The target is archaeal ribonuclease P protein component 4: MSQKLAEERIRILFEEAEKRPQYAERYLKLAEKIGMRTEISIPRDLEKKYCSECYTVLRPGDNCKVRINSKNKIVEYKCLECGNTARHGYQ

The starting binder is a nanobody: EVQLVESGGGLVQAGGSLGLSCSASGLTIRLYKSGWYRQAPGKQREFVARIKWDGRTSYADTVKGRFTISRDNAKNTVYLQMNSLKPEDTAVYYCSSYDEDHNEYWGQGTLVTVSS

Backbone model:
């Protein structure tokens, strides 16, 4: 499987997880499995869309608190389902 | 049967350093995500650090800048270098890993005690 095809499949799985939250864990785990087998990263724009601890699609203002630390140029995404916090840099 | 074994725990004075290792044995599978968690007496287990299959790392805010997670894939070993240790870092440290099917494996834990 080419890396281009693998990324396309990963993006489709993220779209399906957003449409069908009741199946999100399964779709997101499959997206990670594709990345693992093809040795590609989950794209950075998709990394902030889910909790990699509990496999919940993150919706800021609903199940996720977002904090901006402008001094360090970091956005923090706290998953309210399991309490995990992910930190992402921005410019 | 996959077994995770932590080592390197012990007693250290505040300000000191300690390196933990977590070796995976009995593998017929690859481990893709690995991490360290800790539990102090009377507290819930908390996340410390994680390393993913692509080398991306994440850290709890309480340890960022002081702790470093790393991995040696050839040895199936994950490390946690702990610097500038504080008494509040005292806990049992557990390693965890996931295979490609997201089966979760845990070690038995190694005690780290930081004295003032």
């Amino acid at each position: 499987m080419s890396q281009k095809l693998a990324e396309e499949r990963i993006r489709i799985l993220f779209e399906e997880a957003e449409k069908r939250p009741q199946y999100a864990e399964r779709y997101l785990k499959l997206a990670e499995k594709i990345g693992m087998r093809t040795e590609i990263s989950i794209p950075r724009d998709l990394e902030k869309k889910y909790c990699s601890e509990c496999y919940t699609v993150l919706r800021p203002g609903d199940n996720c608190k977002v904090r901006i630390n402008s001094k360090n140029k970091i956005v923090e995404y706290k998953c309210l389902e399991c309490g995990n916090t992910a930190r992402h840099g921005y410019q | 049967e996959v077994q995770l074994v932590e080592s390197g725990g012990g007693l250290v004075q505040a300000g000191g350093s300690l390196g933990l290792s977590c070796s995976a044995s009995g593998l017929t599978i690859r481990l893709y995500k690995s991490g360290w968690y800790r539990q102090a007496p009377g507290k819930q287990r908390e996340f410390v650090a994680r390393i993913k299959w692509d080398g991306r790392t994440s850290y709890a805010d309480t340890v960022k800048g002081r702790f470093t997670i790393s991995r040696d894939n050839a040895k199936n070993t994950v490390y946690l270098q702990m610097n500038s240790l504080k008494p509040e870092d005292t806990a049992v440290y557990y390693c965890s890993s996931y295979d490609e099917d997201h089966n979760e494996y845990w070690g038995q834990g190694t005690l780290v005690t930081v004295s003032s």

The site combines a helical face (target K29, E32, K33, M36, R37, R44, E47), loops (E39 to I42, S52, E53, Y55) and strands carrying N84 and R87. Binder W53 lies against target G35, M36 and I42, surrounded by salt bridges. Numbering is sequential along each chain, not by an antibody scheme. All structures and binding effects here are computed, not measured.

## Mutant 1: R50P, R56S

Both arginines are in CDR2. R50 pairs with target E53, while R56 pairs with target E47 and hydrogen-bonds to the I42 backbone. At a quick pass, the mutations seem to hurt predicted binding badly. The mutant cannot be placed reliably, probably because neither replacement can reach or neutralize those glutamates.

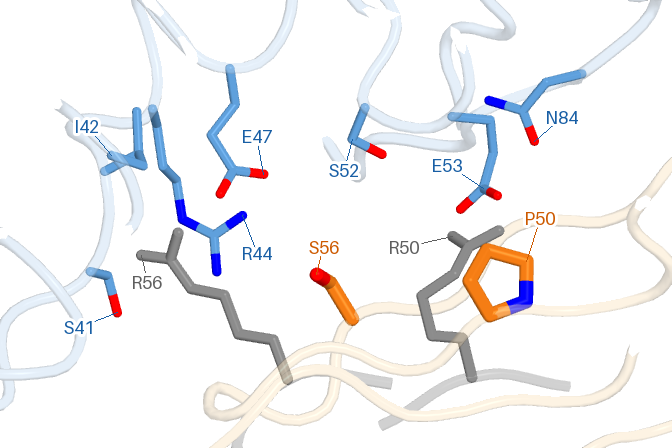
Binder R50P and R56S with target I42, E47 and E53, with old side chains gray, new ones orange and target residues blue. Dashes in these pictures mark polar contacts in a single prediction; a bond that most other predictions lack is treated as absent in the text.

## Mutant 2: K33E, D101S

Binder K33, in CDR1, contacts target E32, S52 and Y55; D101, in CDR3, pairs with the target's own K33. The verdict is sharply reduced predicted binding. No dependable pose emerges. A glutamate facing target E32 and E53 would likely be repelled, and serine gives up another salt bridge.

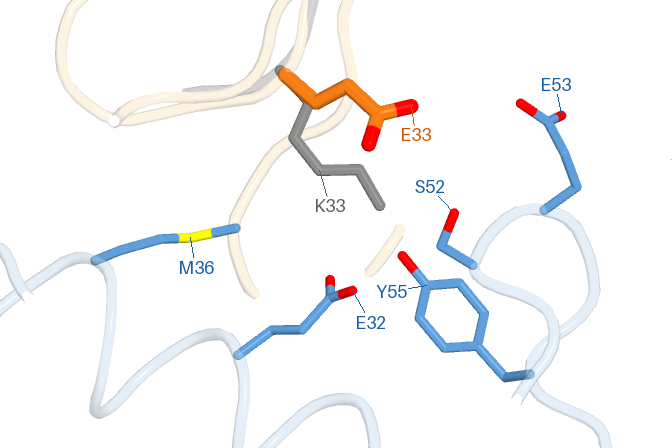
K33E laid onto the earlier design's pose, near target E32, S52, E53 and Y55.

## Mutant 3: Y32N, R50L

Y32, in CDR1, rests against target M36, and R50 pairs with target E53. In this variant, predicted recognition is far poorer than in the best design so far. Its placement is uncertain. Plausibly, asparagine covers methionine poorly and leucine offers the glutamate no partner.

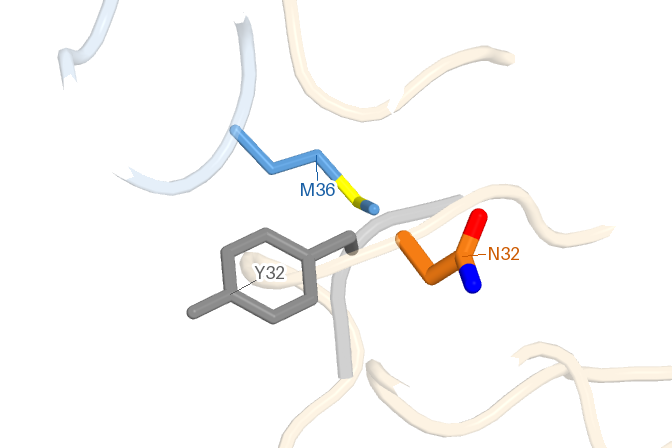
Binder Y32N beside target M36.

## Mutant 4: Y32R, R50K

The same contacts, with target M36 and E53, now meet two basic replacements. On a quick look, predicted binding suffers heavily. Again no pose is trustworthy. Lysine keeps the charge at 50, so arginine's shape may matter there, or the fault may lie with Y32R.

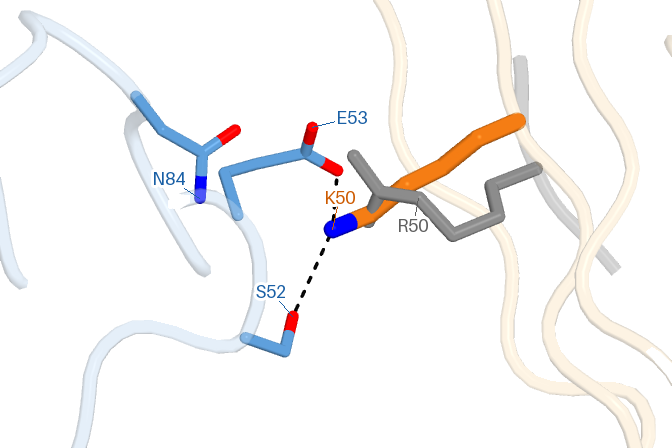
Binder R50K among target S52, E53 and N84.

## Mutant 5: Y98R, D101N

In CDR3, Y98 has no steady target contact, while D101 pairs with target K33. The verdict is improved predicted binding, and both mutations carry forward.

N101 retains a hydrogen bond to that lysine, and R98 just grazes target S52, E53 and Y55. Binder K33 gains a salt bridge to target E53, and R50 a hydrogen bond to target N84. Extra positive charge may suit this acidic patch, though neither mutation is isolated.

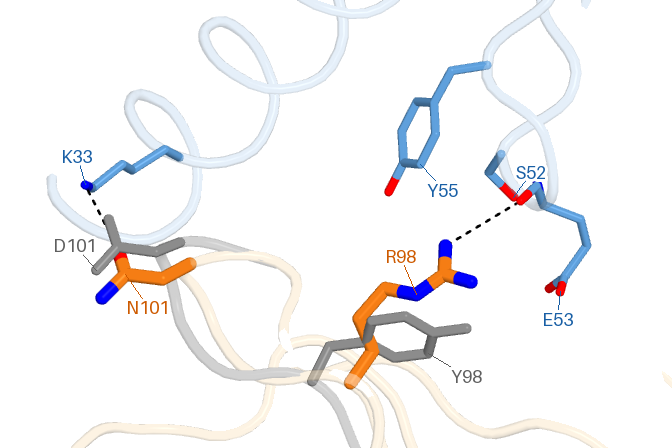
Binder Y98R and D101N with target K33, S52, E53 and Y55.

## Mutant 6: D54T, R56E

In CDR2, D54 hydrogen-bonds to target S41, and R56 engages target I42, R44 and E47. Modelled recognition falls far below that of the best design so far. No convincing complex forms. E56 might suit target R44, but likely trades the E47 salt bridge for repulsion.

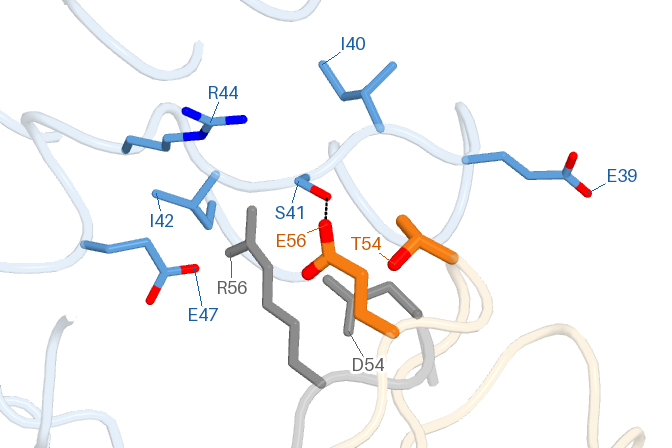
Binder D54T and R56E near target S41, R44 and E47.

## Mutant 7: K33R, S58D, H102F

Binder K33 holds target S52 and E53, and S58 in CDR2 has no steady partner. H102, in CDR3, lies against target K29 and Y55 and hydrogen-bonds to E32. At first pass, the trio seems to hurt predicted binding.

R33 keeps the lysine's partners, and D58 finds none. F102 keeps the packing but cannot make the hydrogen bond. Binder R30 and Y32 both lose target M36, which may explain the decline.

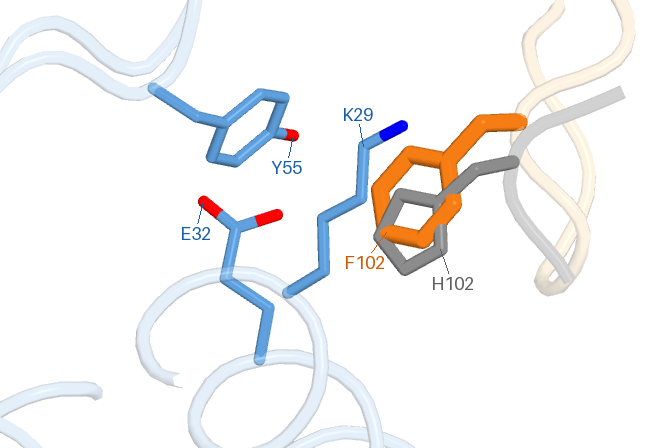
Binder H102F with target K29, E32 and Y55.

## Mutant 8: Y32L, K33R, H102F

Y32 now covers target E32 and M36; binder K33 holds target S52 and E53, and H102 contacts target K29, E32 and Y55. The verdict is reduced predicted binding.

R33 adds a hydrogen bond to target Y55 and F102 stays packed, but L32 only brushes target M36, which binder R30 also leaves. Exposing that methionine again looks costly.

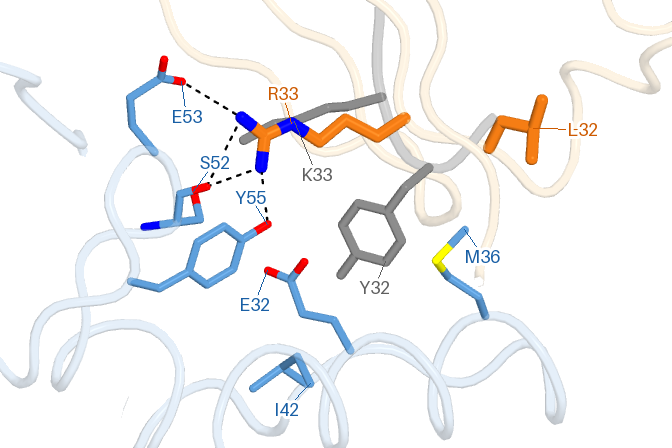
Binder Y32L and K33R near target E32, M36, E53 and Y55.

## Mutant 9: Y32L, H102F

This pair replaces the tyrosine over target M36 and the histidine bonded to target E32, leaving binder K33 alone. Predicted recognition is poorer than in the best design so far.

L32 makes no steady contact, R30 loses target M36, and binder K33 switches from target E53 to E32. Evidently K33R is not needed for the predicted decline.

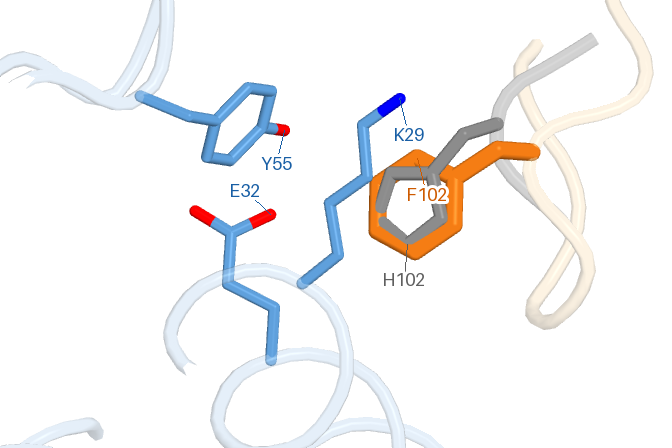
Binder H102F beside target K29, E32 and Y55.

## Mutant 10: Y32H, N101K

Y32 leans on target E32 and M36, and N101 hydrogen-bonds to target K33. A quick pass suggests serious harm to predicted binding. The pose is unresolved. K101 would set lysine against lysine, and histidine may be too polar for the methionine.

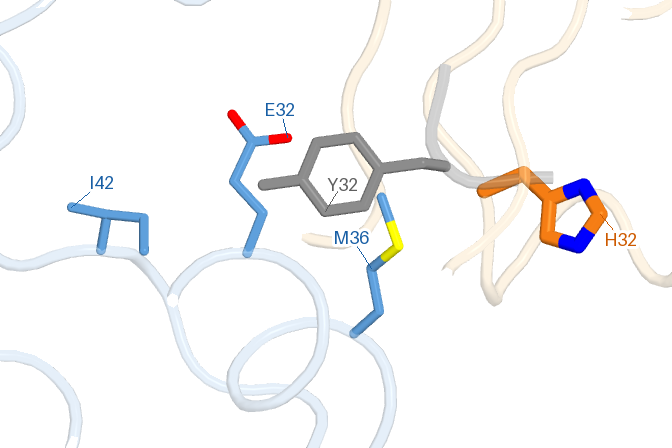
Binder Y32H near target E32, M36 and I42.

## Mutant 11: I29A, H102F

I29, in CDR1, has no steady target contact; H102 touches target K29, E32 and Y55. The verdict is improved predicted binding, and both mutations are kept.

F102 now lies against target K33 as well as K29 and Y55, and R98 gains a salt bridge to target E32. Lysine stems and a tyrosine ring make a reasonable seat for phenylalanine. Since H102F also appears in three losing mutants, context seems to matter. A29 makes no steady contact, so any contribution is presumably indirect.

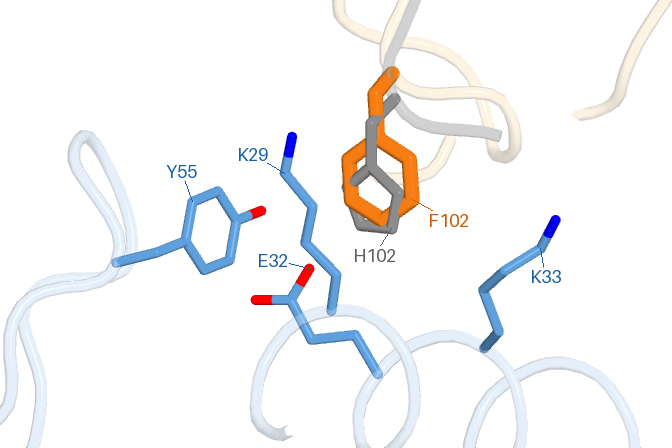
Binder H102F with target K29, E32, K33 and Y55.

## Mutant 12: Y32L, D54M, S58D

Y32 covers target E32 and M36, D54 bonds to target S41, and S58 is unengaged. In this variant, predicted recognition improves over the best design so far, and all three mutations carry forward.

L32 now keeps both of the tyrosine's contacts. M54 stretches along target E39, I40 and S41, and D58 pairs with target R87. Broader loop coverage and the new salt bridge are plausible reasons, but the credit cannot be divided. Y32L and S58D make contacts here that they missed earlier.

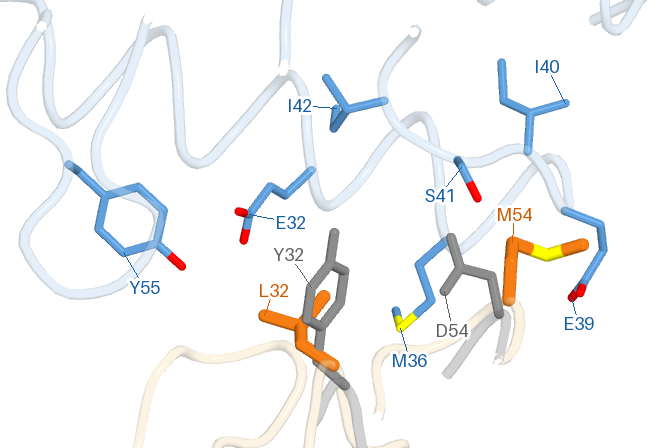
Binder Y32L and D54M with target E32, M36, E39, I40 and S41.

## Mutant 13: R30P, R56Y, Y59W

R30, in CDR1, touches target M36 and pairs with E39. R56 engages target S41, I42, R44 and E47, while Y59, in CDR2, skims target R87. At a glance, these changes seem to hurt predicted binding.

P30 keeps target M36, but Y56 only grazes target R87 and H88, and W59 adds nothing evident. Losing two salt bridges and R56's hydrogen bonds is the likely cost.

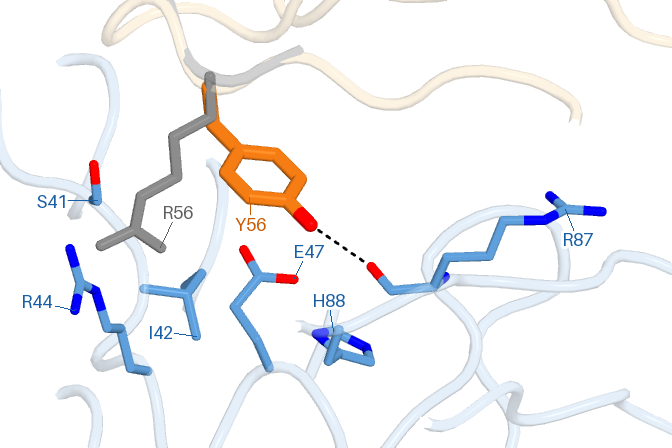
Binder R56Y with target R44, E47, R87 and H88.

## Mutant 14: M54L, E100R

M54 spans target E39 to S41; E100, in CDR3, touches target M36 and pairs with R37. The verdict is reduced predicted binding.

L54 misses target S41, and R100 keeps M36 but forfeits the salt bridge. Leucine's shorter reach and a positive charge near target R37 could both contribute.

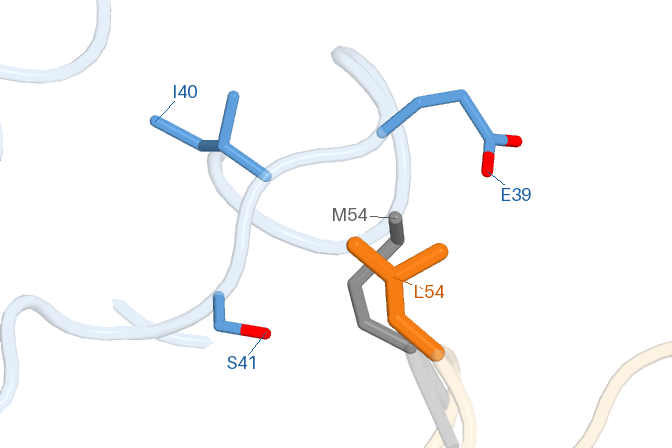
Binder M54L along target E39, I40 and S41.

## Mutant 15: K33L, F102M

Binder K33 holds target S52 and E53, and F102 sits against target K29, K33 and Y55. Modelled recognition is much poorer than in the best design so far. No reliable arrangement is found. Leucine cannot make the lysine's polar contacts, and methionine lacks the flat ring.

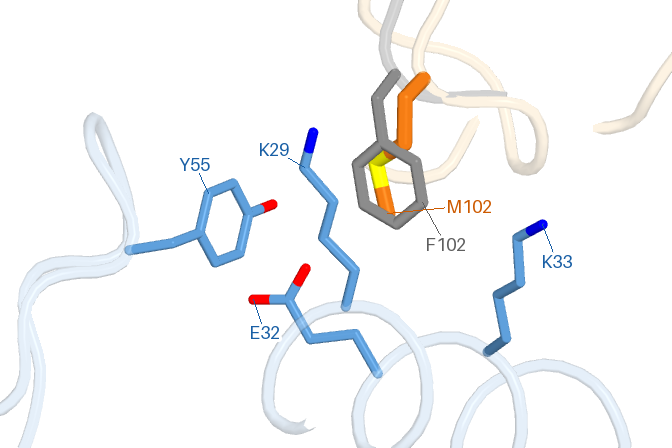
Binder F102M near target K29, K33 and Y55.

## Mutant 16: L32V, F102M

L32 covers target E32 and M36, while F102 meets target K29, K33 and Y55. On a quick pass, the pair seems very damaging to predicted binding.

V32 reaches only target M36, and M102 trades target K33 for M36. Binder R30 and K33 lose their salt bridges to target E39 and E53, although other polar contacts appear. The altered packing may shift CDR1.

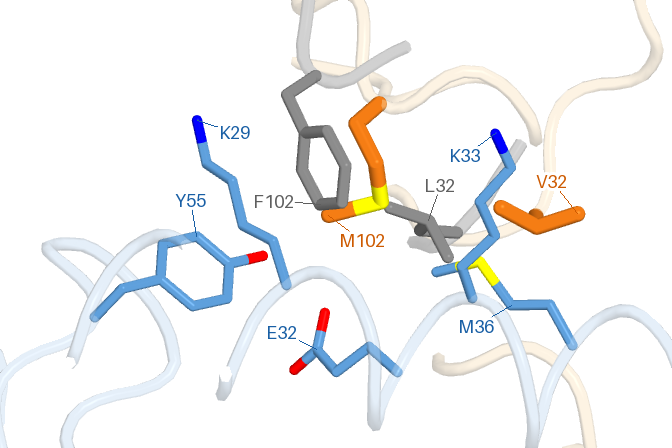
Binder L32V and F102M with target K29, E32, M36 and Y55.

## Mutant 17: R30K, M54F

R30 contacts target M36 and E39, and M54 follows target E39 to S41. The verdict is greatly reduced predicted binding.

K30 loses the salt bridge, F54 touches only target S41, and binder W53 loses its hydrogen bond to the target G35 backbone. A rigid ring probably follows this loop less well than methionine.

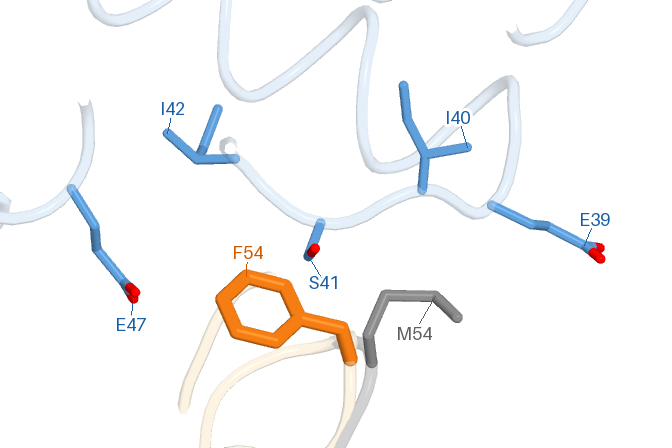
Binder M54F beside target E39, I40 and S41.

## What the target wants

The best design overall is mutant 12, carrying I29A, Y32L, D54M, S58D, Y98R, D101N and H102F. It has a confidently modelled interface and is predicted to bind far better than the start: EVQLVESGGGLVQAGGSLGLSCSASGLTARLLKSGWYRQAPGKQREFVARIKWMGRTDYADTVKGRFTISRDNAKNTVYLQMNSLKPEDTAVYYCSSRDENFNEYWGQGTLVTVSS

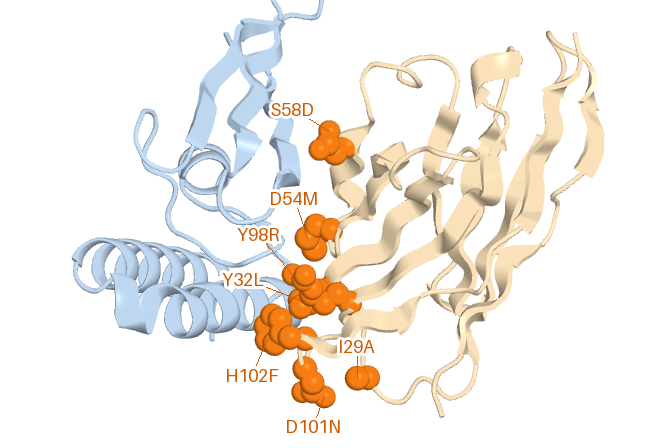
The final complex, target pale blue and binder pale orange, with side chains that differ from the start as orange spheres.

The predictions favor a nonpolar center. Binder W53, never mutated, lies over target G35, M36 and I42, with leucine or tyrosine at 32 helping to cover M36. Flexible M54 follows the target's E39 to S41 loop, and aromatic F102 sits against target K29, K33 and Y55.

Around that center, they favor matched charges: binder R30 for target E39, binder K33, R50 and R98 for target E53, and binder K52 and R56 for target E47. Acidic binder residues answer the target's arginines, D58 and D61 for R87 and E100 for R37.

The predictions argue against replacing binder R30, K33, R50 or R56, reversing the charge at 100, or putting lysine at 101. They also disfavor valine or strongly polar residues at 32, leucine or phenylalanine at 54, and methionine at 102. Every mutant combines mutations, so these preferences are inferences, and a side chain's value can depend on the changes that accompany it.